# Side-chain recognition between a minibinder and a sulfurtransferase

The target is a rhodanese-related sulfurtransferase from Actinomycetes: MTEATITRLLAEARRGLDRLTPADAYVAQQGGALLVDVRREDQRERFGAPPGALPIDLTILEWRLDPTSPWRLPLAVAGLRPVVFCQEGFSSSLAAARLQALGLTGATDIDGGFGAWAAAGLPVADTLPERVF

The starting minibinder has 76 residues: MSRREEFLRELLEIEEFKAFLLDMVSDQAAYKYEKYLKAGDKEKAEKVRRNERRQIRKIEEEQKRYLEDLVKKYEQ

Co-folded model of the target and the binder:
């Protein structure tokens, strides 16, 4: 069978990422990295979220985190280290690669996503901040 | 492209992205409001509307600041 194009593109995106285990993402967060939760709202409500993660819609992520965007969030400065996660660790790799292309060279994602985070027994909050738009 | 044409293009881009953000805020709020109302949780449903209004105000203030900056850019 020939490899699907999306599989090749995902592998290419991941080669540029220093992907973090859930445990390493937790340590990075303590060191100032920003966990970025791009999951759907129903996933956040169903499964909870890591405390302190920024919940932001995947479709506006680049505009809100690009330090040169007029729509940037105040925290979106040069040197921001976003650690992106989705539920299982696929779309977050593509998103992290796009953030690196914007110049956020420390951008990466969580290997295995929120599912792996929860399986590792890391903190999960049931009281969720509102999604950022 | 002329300076006037550049100004109008940037203005249009601001307006279009604002509309996109507001559509997303409205869509999520409508979804959450109906969900909590069906669950009988009127307090959470009302909180959704308060949060929606707060997010709209924030987006409008961001747009206003960007428009002011754009006007200054093209006055020089």
């Amino acid at each position: 069978m020939t490899e699907a194009t999306i599989t090749r593109l995902l592998a290419e995106a991941r080669r540029g990422l220093d992907r973090l285990t859930p445990a390493d993402a937790y340590v990075a967060q303590q060191g100032g990295a920003l966990l970025v939760d791009v999951r759907r709202e129903d996933q956040r409500e169903r499964f909870g979220a890591p405390p302190g993660a920024l919940p932001i819609d995947l479709t506006i992520l680049e505009w809100r985190l690009d330090p040169t965007s007029p729509w940037r969030l105040p925290l979106a400065v040069a040197g921001l280290r976003p650690v992106v996660f989705c539920q299982e660790g696929f779309s977050s790799s593509l998103a992290a690669a796009r953030l690196q292309a914007l110049g956020l060279t420390g951008a990466t994602d969580i290997d295995g996503g929120f599912g792996a985070w929860a399986a590792a027994g890391l903190p999960v909050a049931d009281t969720l901040p509102e999604r950022v738009f | 492209m002329s300076r006037r044409e550049e100004f109008l293009r940037e203005l249009l881009e601001i307006e279009e992205f604002k509309a996109f953000l507001l559509d997303m805020v409205s869509d999520q709020a409508a979804y959450k409001y109906e969900k909590y109302l069906k669950a009988g949780d009127k307090e959470k449903a009302e909180k959704v509307r308060r949060n929606e209004r707060r997010q709209i105000r924030k987006i409008e203030e961001e747009q206003k600041r960007y428009l002011e900056d754009l006007v200054k850019k093209y006055e020089q």

The target site combines nonpolar residues (Ile60, Trp63, Pro70, Trp71, Phe133) with acidic ones (Glu41, Glu45, Asp57, Glu130) and the basic Arg64 and Arg131. Two binder helices face it. All structures and effects described here are computed, and none comes from a binding measurement. Each step is compared with the parent, the best design so far.

## Step 1: Gln28→His

Binder Gln28, on the first helix, lies against target Glu41, Arg131 and Phe133, hydrogen-bonding to the arginine. With histidine the modelled interaction gets stronger, and the change is kept. His28 touches the same residues without the hydrogen bond, so its flat ring may simply fit better.

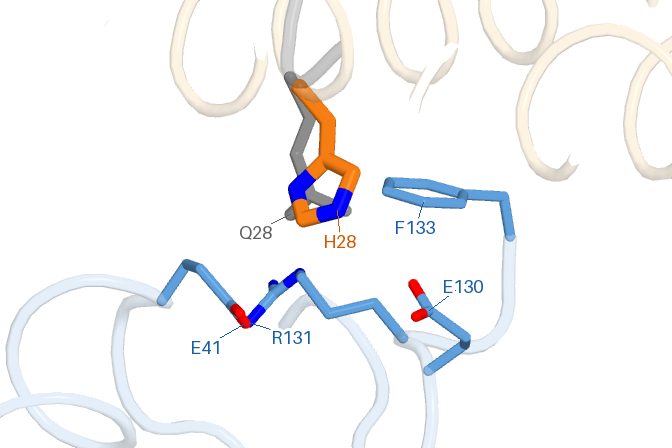
Gln28→His beside target Glu41, Arg131 and Phe133, with the old side chain gray, the new one orange and target residues blue. Here and below, any dashes link polar atoms that lie close in one sampled model; the discussion ignores those that don't recur across predictions.

## Step 2: Lys32→His

Lys32, on the binder's first helix, forms salt bridges with target Glu41 and Glu45. Histidine makes the modelled interaction much weaker. Only a hydrogen bond to Glu41 replaces the bridges, probably because histidine is shorter and mostly uncharged.

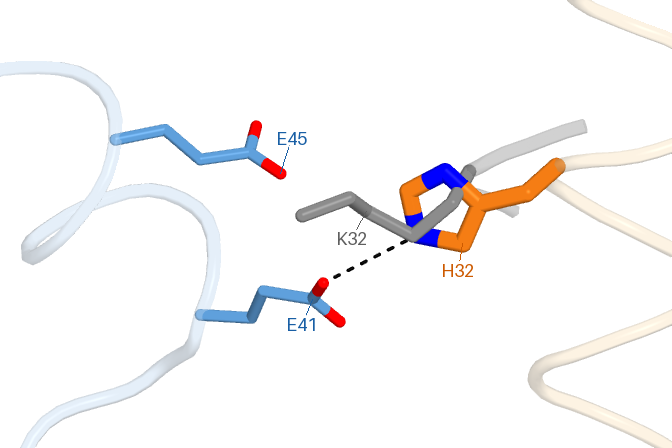
Lys32→His with target Glu41 and Glu45.

## Step 3: Lys32→Glu

The same binder lysine, paired with target Glu41 and Glu45, becomes an acid. The modelled interaction weakens. Glu32 sits close to both carboxylates, which suggests repulsion in place of attraction.

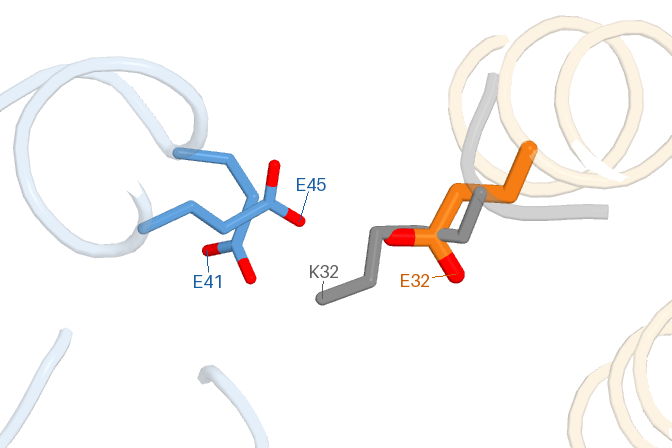
Lys32→Glu with target Glu41 and Glu45.

## Step 4: Met24→Gln

Binder Met24, on the first helix, rests against target Asp57, Ile60 and Phe133. Glutamine gives a weaker modelled interaction. It retains only Phe133, its polar amide apparently ill suited to covering Ile60.

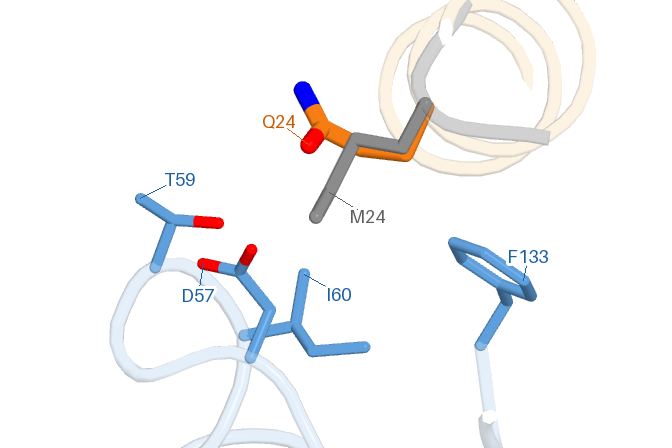
Met24→Gln among target Asp57, Thr59, Ile60 and Phe133.

## Step 5: Met24→Gly, Arg54→Lys, Gln55→Arg

Binder Met24 spans target Asp57, Ile60 and Phe133. On the second helix, Arg54 grazes target Glu130, while Gln55 touches target Phe133 and hydrogen-bonds to the Arg131 backbone. Together the changes leave the modelled interaction far weaker. No reliable pose emerges; lost packing and glycine's flexibility may contribute, but the three effects cannot be separated.

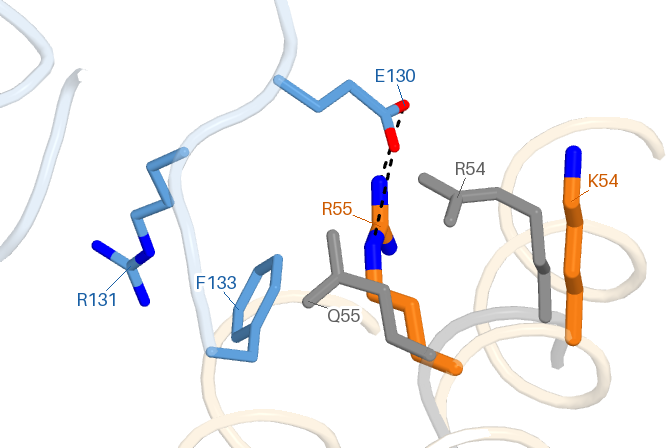
Gln55→Arg and Arg54→Lys near target Glu130, Arg131 and Phe133.

## Step 6: Val25→Pro

Binder Val25 contacts target Phe133. With proline the modelled interaction weakens sharply, and the binder cannot be placed with confidence. Proline lacks a backbone amide hydrogen and probably distorts the first helix.

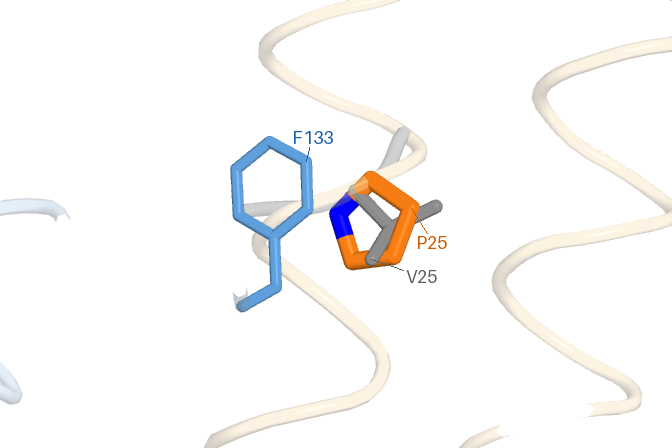
Val25→Pro beside target Phe133.

## Step 7: Tyr31→Leu, Lys32→Phe, Lys35→Arg

All three first-helix residues engage target Glu45, Tyr31 by a hydrogen bond and the lysines by salt bridges, with Lys32 also reaching target Glu41. The modelled interaction becomes much weaker. Leu31 and Arg35 make no lasting contact, and Phe32 merely leans on Glu41. Lost charge pairing is a likely cause, despite a new hydrogen bond from binder Tyr36 to Glu45.

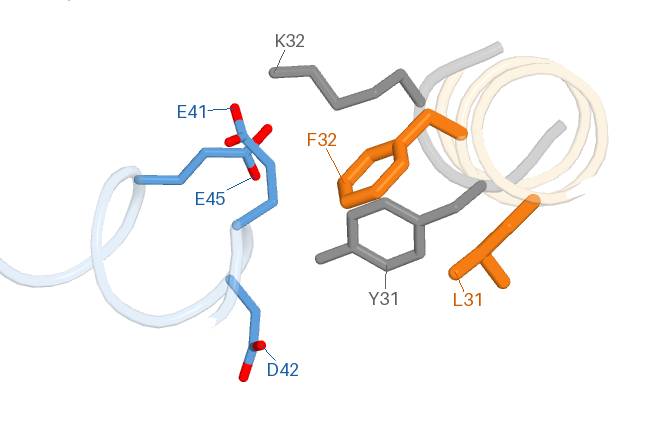
Lys32→Phe and Tyr31→Leu near target Glu41, Asp42 and Glu45.

## Step 8: Phe17→Tyr

Binder Phe17, on the first helix, nestles against target Ile60, Trp63 and Trp71. Adding a hydroxyl greatly weakens the modelled interaction. No dependable pose remains to inspect, but this nonpolar patch may offer the hydroxyl neither room nor a partner.

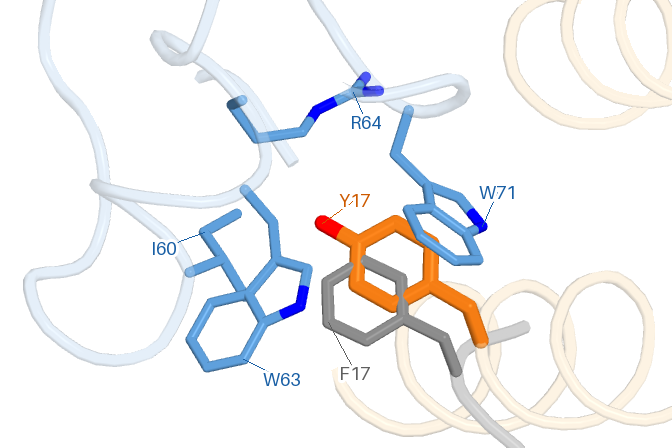
Phe17→Tyr among target Ile60, Trp63, Arg64 and Trp71.

## Step 9: Ile14→Leu

Binder Ile14, on the first helix, only brushes target Trp71. The modelled interaction is essentially unchanged, and the parent stays. Leucine makes the same glancing contact, as might be expected at the edge of an interface.

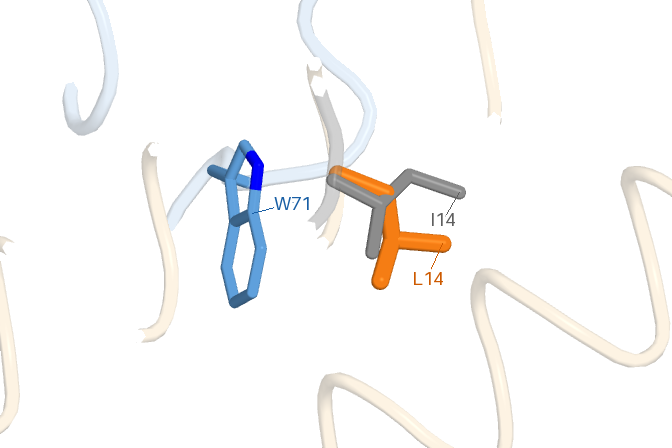
Ile14→Leu near target Trp71.

## Step 10: Tyr66→Ile

Binder Tyr66, on the second helix, lies against target Pro70 and Trp71. Isoleucine strengthens the modelled interaction and is carried forward. Its partners are the same, so the contacts do not explain the gain.

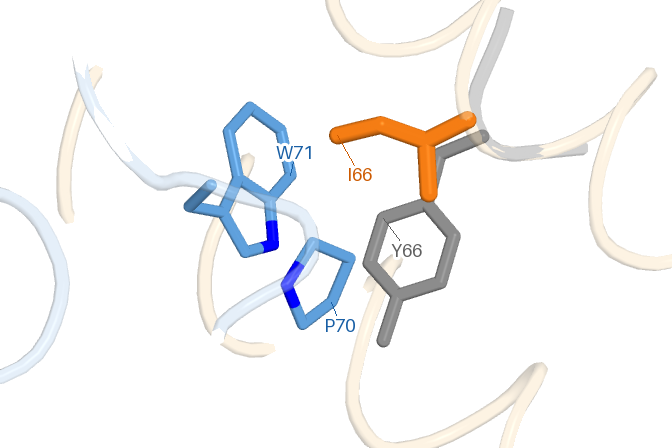
Tyr66→Ile beside target Pro70 and Trp71.

## Step 11: Lys35→Arg

Binder Lys35 pairs with target Glu45. With arginine the modelled interaction holds about level, and the parent keeps lysine. The salt bridge survives, suggesting that either cation serves and that this change alone does not account for step 7.

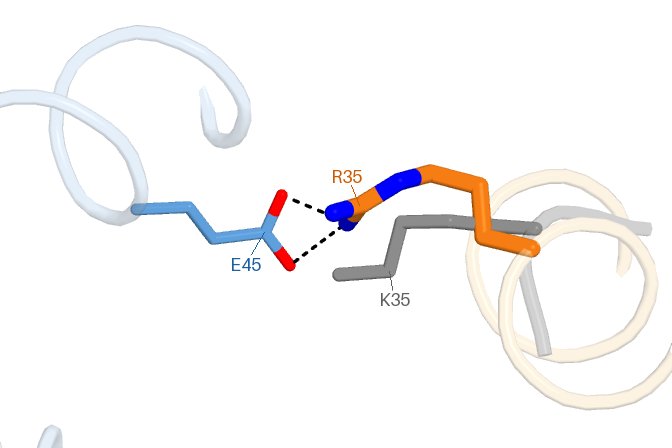
Lys35→Arg with target Glu45.

## Step 12: Lys35→Glu, Asn51→Val, Ile59→Thr

Binder Lys35 bridges to target Glu45; on the second helix, Asn51 hydrogen-bonds to target Glu130 and Ile59 skims target Trp71. A weaker modelled interaction results. Glu35 disengages, Val51 touches Glu130 without the bond, and binder Thr59 stays marginal. Binder Tyr31 and Lys32 also lose links to target Glu45 and Glu41 respectively, so a disturbed polar network is plausible, though no change is isolated.

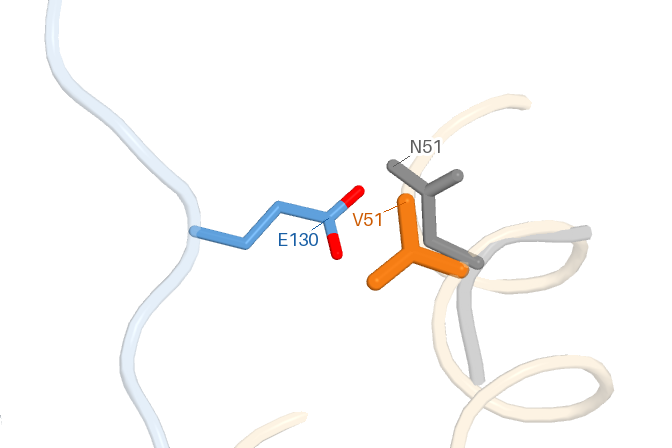
Asn51→Val beside target Glu130.

## Step 13: Leu21→Ala

Binder Leu21, on the first helix, covers target Ile60 and Trp71. Trimming it to alanine weakens the modelled interaction. Ala21 loses both partners and scarcely reaches target Phe133, probably leaving a gap in the nonpolar packing.

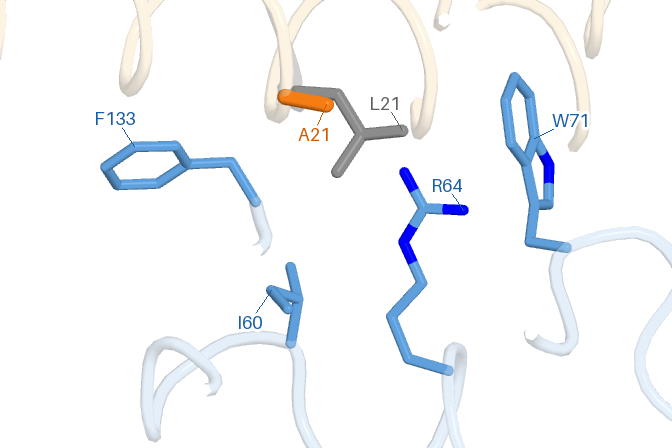
Leu21→Ala among target Ile60, Arg64, Trp71 and Phe133.

## Step 14: Lys18→Gly, Met24→Leu, Glu52→Lys

On the binder's first helix, Lys18 lies along target Trp71 and Met24 meets target Asp57, Ile60 and Phe133; Glu52, on the second, has no persistent target partner. The modelled interaction gets stronger, and all three changes enter the parent. Leu24 preserves methionine's contacts, Gly18 hardly reaches Trp71, and Lys52 remains unengaged. Leucine's shape or the removal of an acid facing an acidic site might help, but the contacts single out no cause.

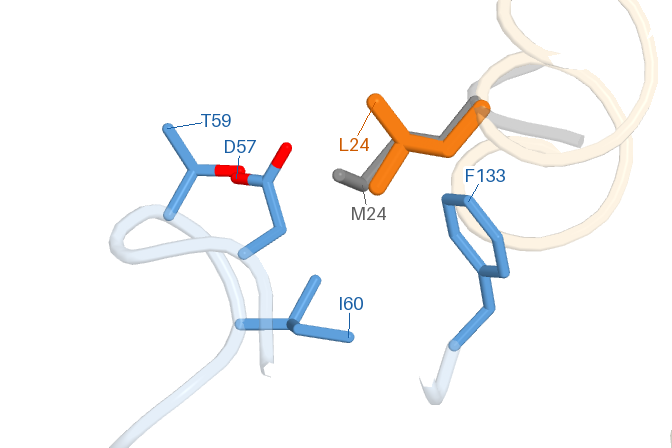
Met24→Leu among target Asp57, Thr59, Ile60 and Phe133.

## Step 15: Gly18→Tyr, Phe20→Met, His28→Arg

Along the binder's first helix, Gly18 grazes target Trp71, Phe20 covers target Thr59 and Ile60, and His28 meets target Glu41, Arg131 and Phe133. The modelled interaction turns far weaker. Tyr18 settles on Trp71, but Met20 loses Thr59, and Arg28 leaves Glu41 while placing its charge near Arg131. Binder Phe17 and Leu21 also lose target Ile60 and Trp71 respectively. Repulsion and disrupted packing may both contribute.

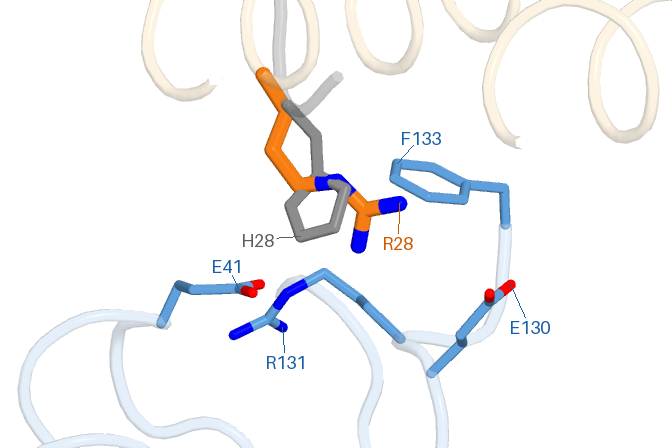
His28→Arg near target Glu41, Glu130, Arg131 and Phe133.

## Step 16: Gly18→Ala, Val25→Asp, Glu62→Tyr

Binder Gly18 skims target Trp71, Val25 touches target Phe133, and second-helix Glu62 forms a salt bridge with target Arg64. This combination weakens the modelled interaction greatly. Ala18 and Tyr62 both meet Trp71, but the bridge disappears and Asp25 scarcely reaches Phe133. The lost ion pair and a charge beside a nonpolar ring are both possible causes.

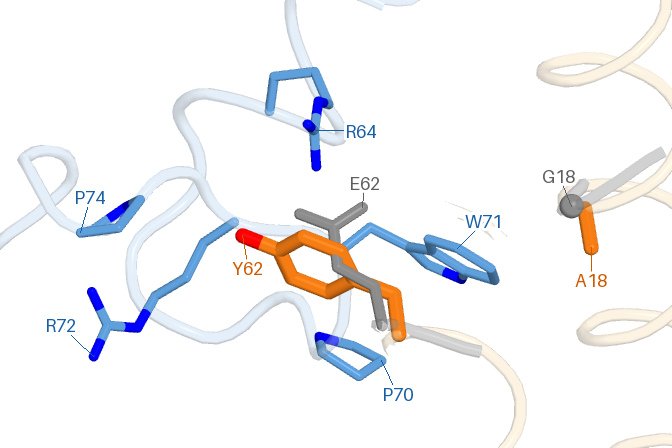
Glu62→Tyr and Gly18→Ala near target Arg64, Pro70 and Trp71.

## Step 17: Asn51→Glu

Binder Asn51 touches and hydrogen-bonds to target Glu130. Glutamate leaves the modelled interaction about the same, and the parent stands. Glu51 still touches Glu130 despite their like charges, suggesting that the hydrogen bond contributes little.

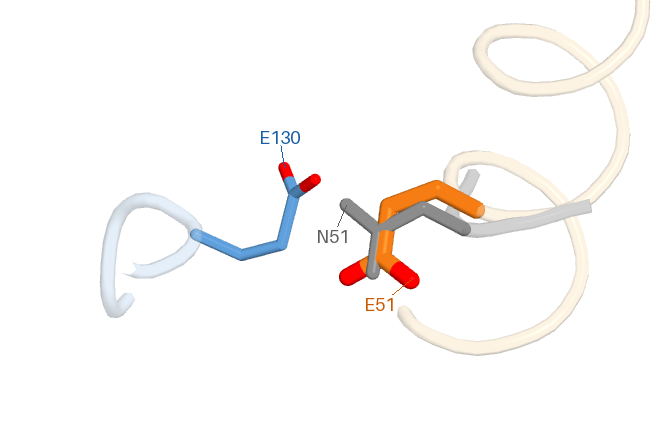
Asn51→Glu beside target Glu130.

## Step 18: Gln55→Tyr

Binder Gln55 hydrogen-bonds to the backbone of target Arg131 and rests on Phe133. With tyrosine the modelled interaction is much weaker. Tyr55 finds no stable contact, the binder shifts, and its His28 loses Arg131. The bulky ring probably cannot reproduce the amide's bonding geometry.

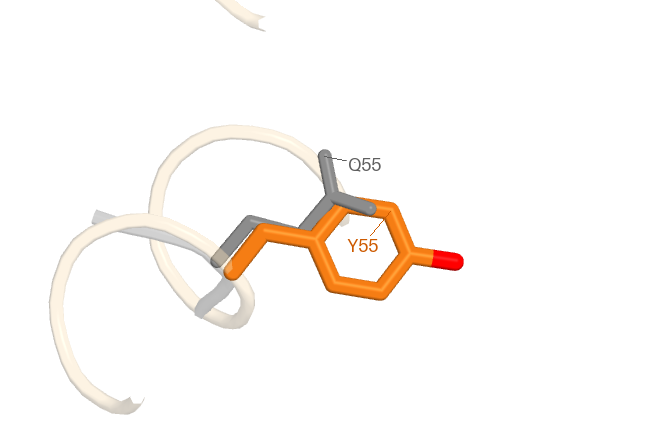
Gln55→Tyr, with the old binder laid onto the new pose and no target residue close enough to draw.

## The resulting design

The best design, from step 14, carries Lys18→Gly, Met24→Leu, Gln28→His, Glu52→Lys and Tyr66→Ile. Its modelled interaction is far stronger than the starting design's, and its interface is predicted with confidence.

Its sequence is: MSRREEFLRELLEIEEFGAFLLDLVSDHAAYKYEKYLKAGDKEKAEKVRRNKRRQIRKIEEEQKRILEDLVKKYEQ

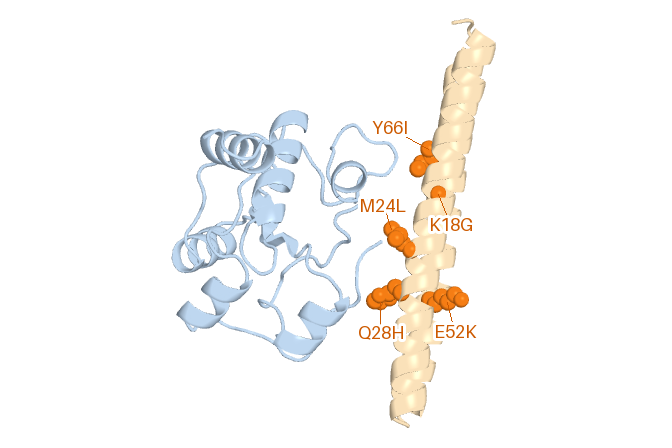
The final complex, with the target pale blue, the binder pale orange and side chains that differ from the start as orange spheres.

## What the target wants from a binder

The predictions favor a nonpolar first-helix face, made of Phe17, Phe20, Leu21, Leu24 and Val25, over target Ile60, Trp63, Trp71 and Phe133. Nearby, they prefer histidine to glutamine at binder position 28 and isoleucine to tyrosine at 66.

Among polar contacts, they favor binder Lys32 against target Glu41 and Glu45, and binder Gln55 against the target's Arg131 backbone. Lysine or arginine at binder position 35, and binder Glu62 opposite target Arg64, also appear useful, although these charges are removed only alongside other changes. Binder positions 14 and 51 tolerate the single changes tried.

In the binder, the predictions disfavor a hydroxyl on the ring at 17, a small residue at 21, a polar one at 24, proline at 25, loss of positive charge at 32 and a bulky ring at 55.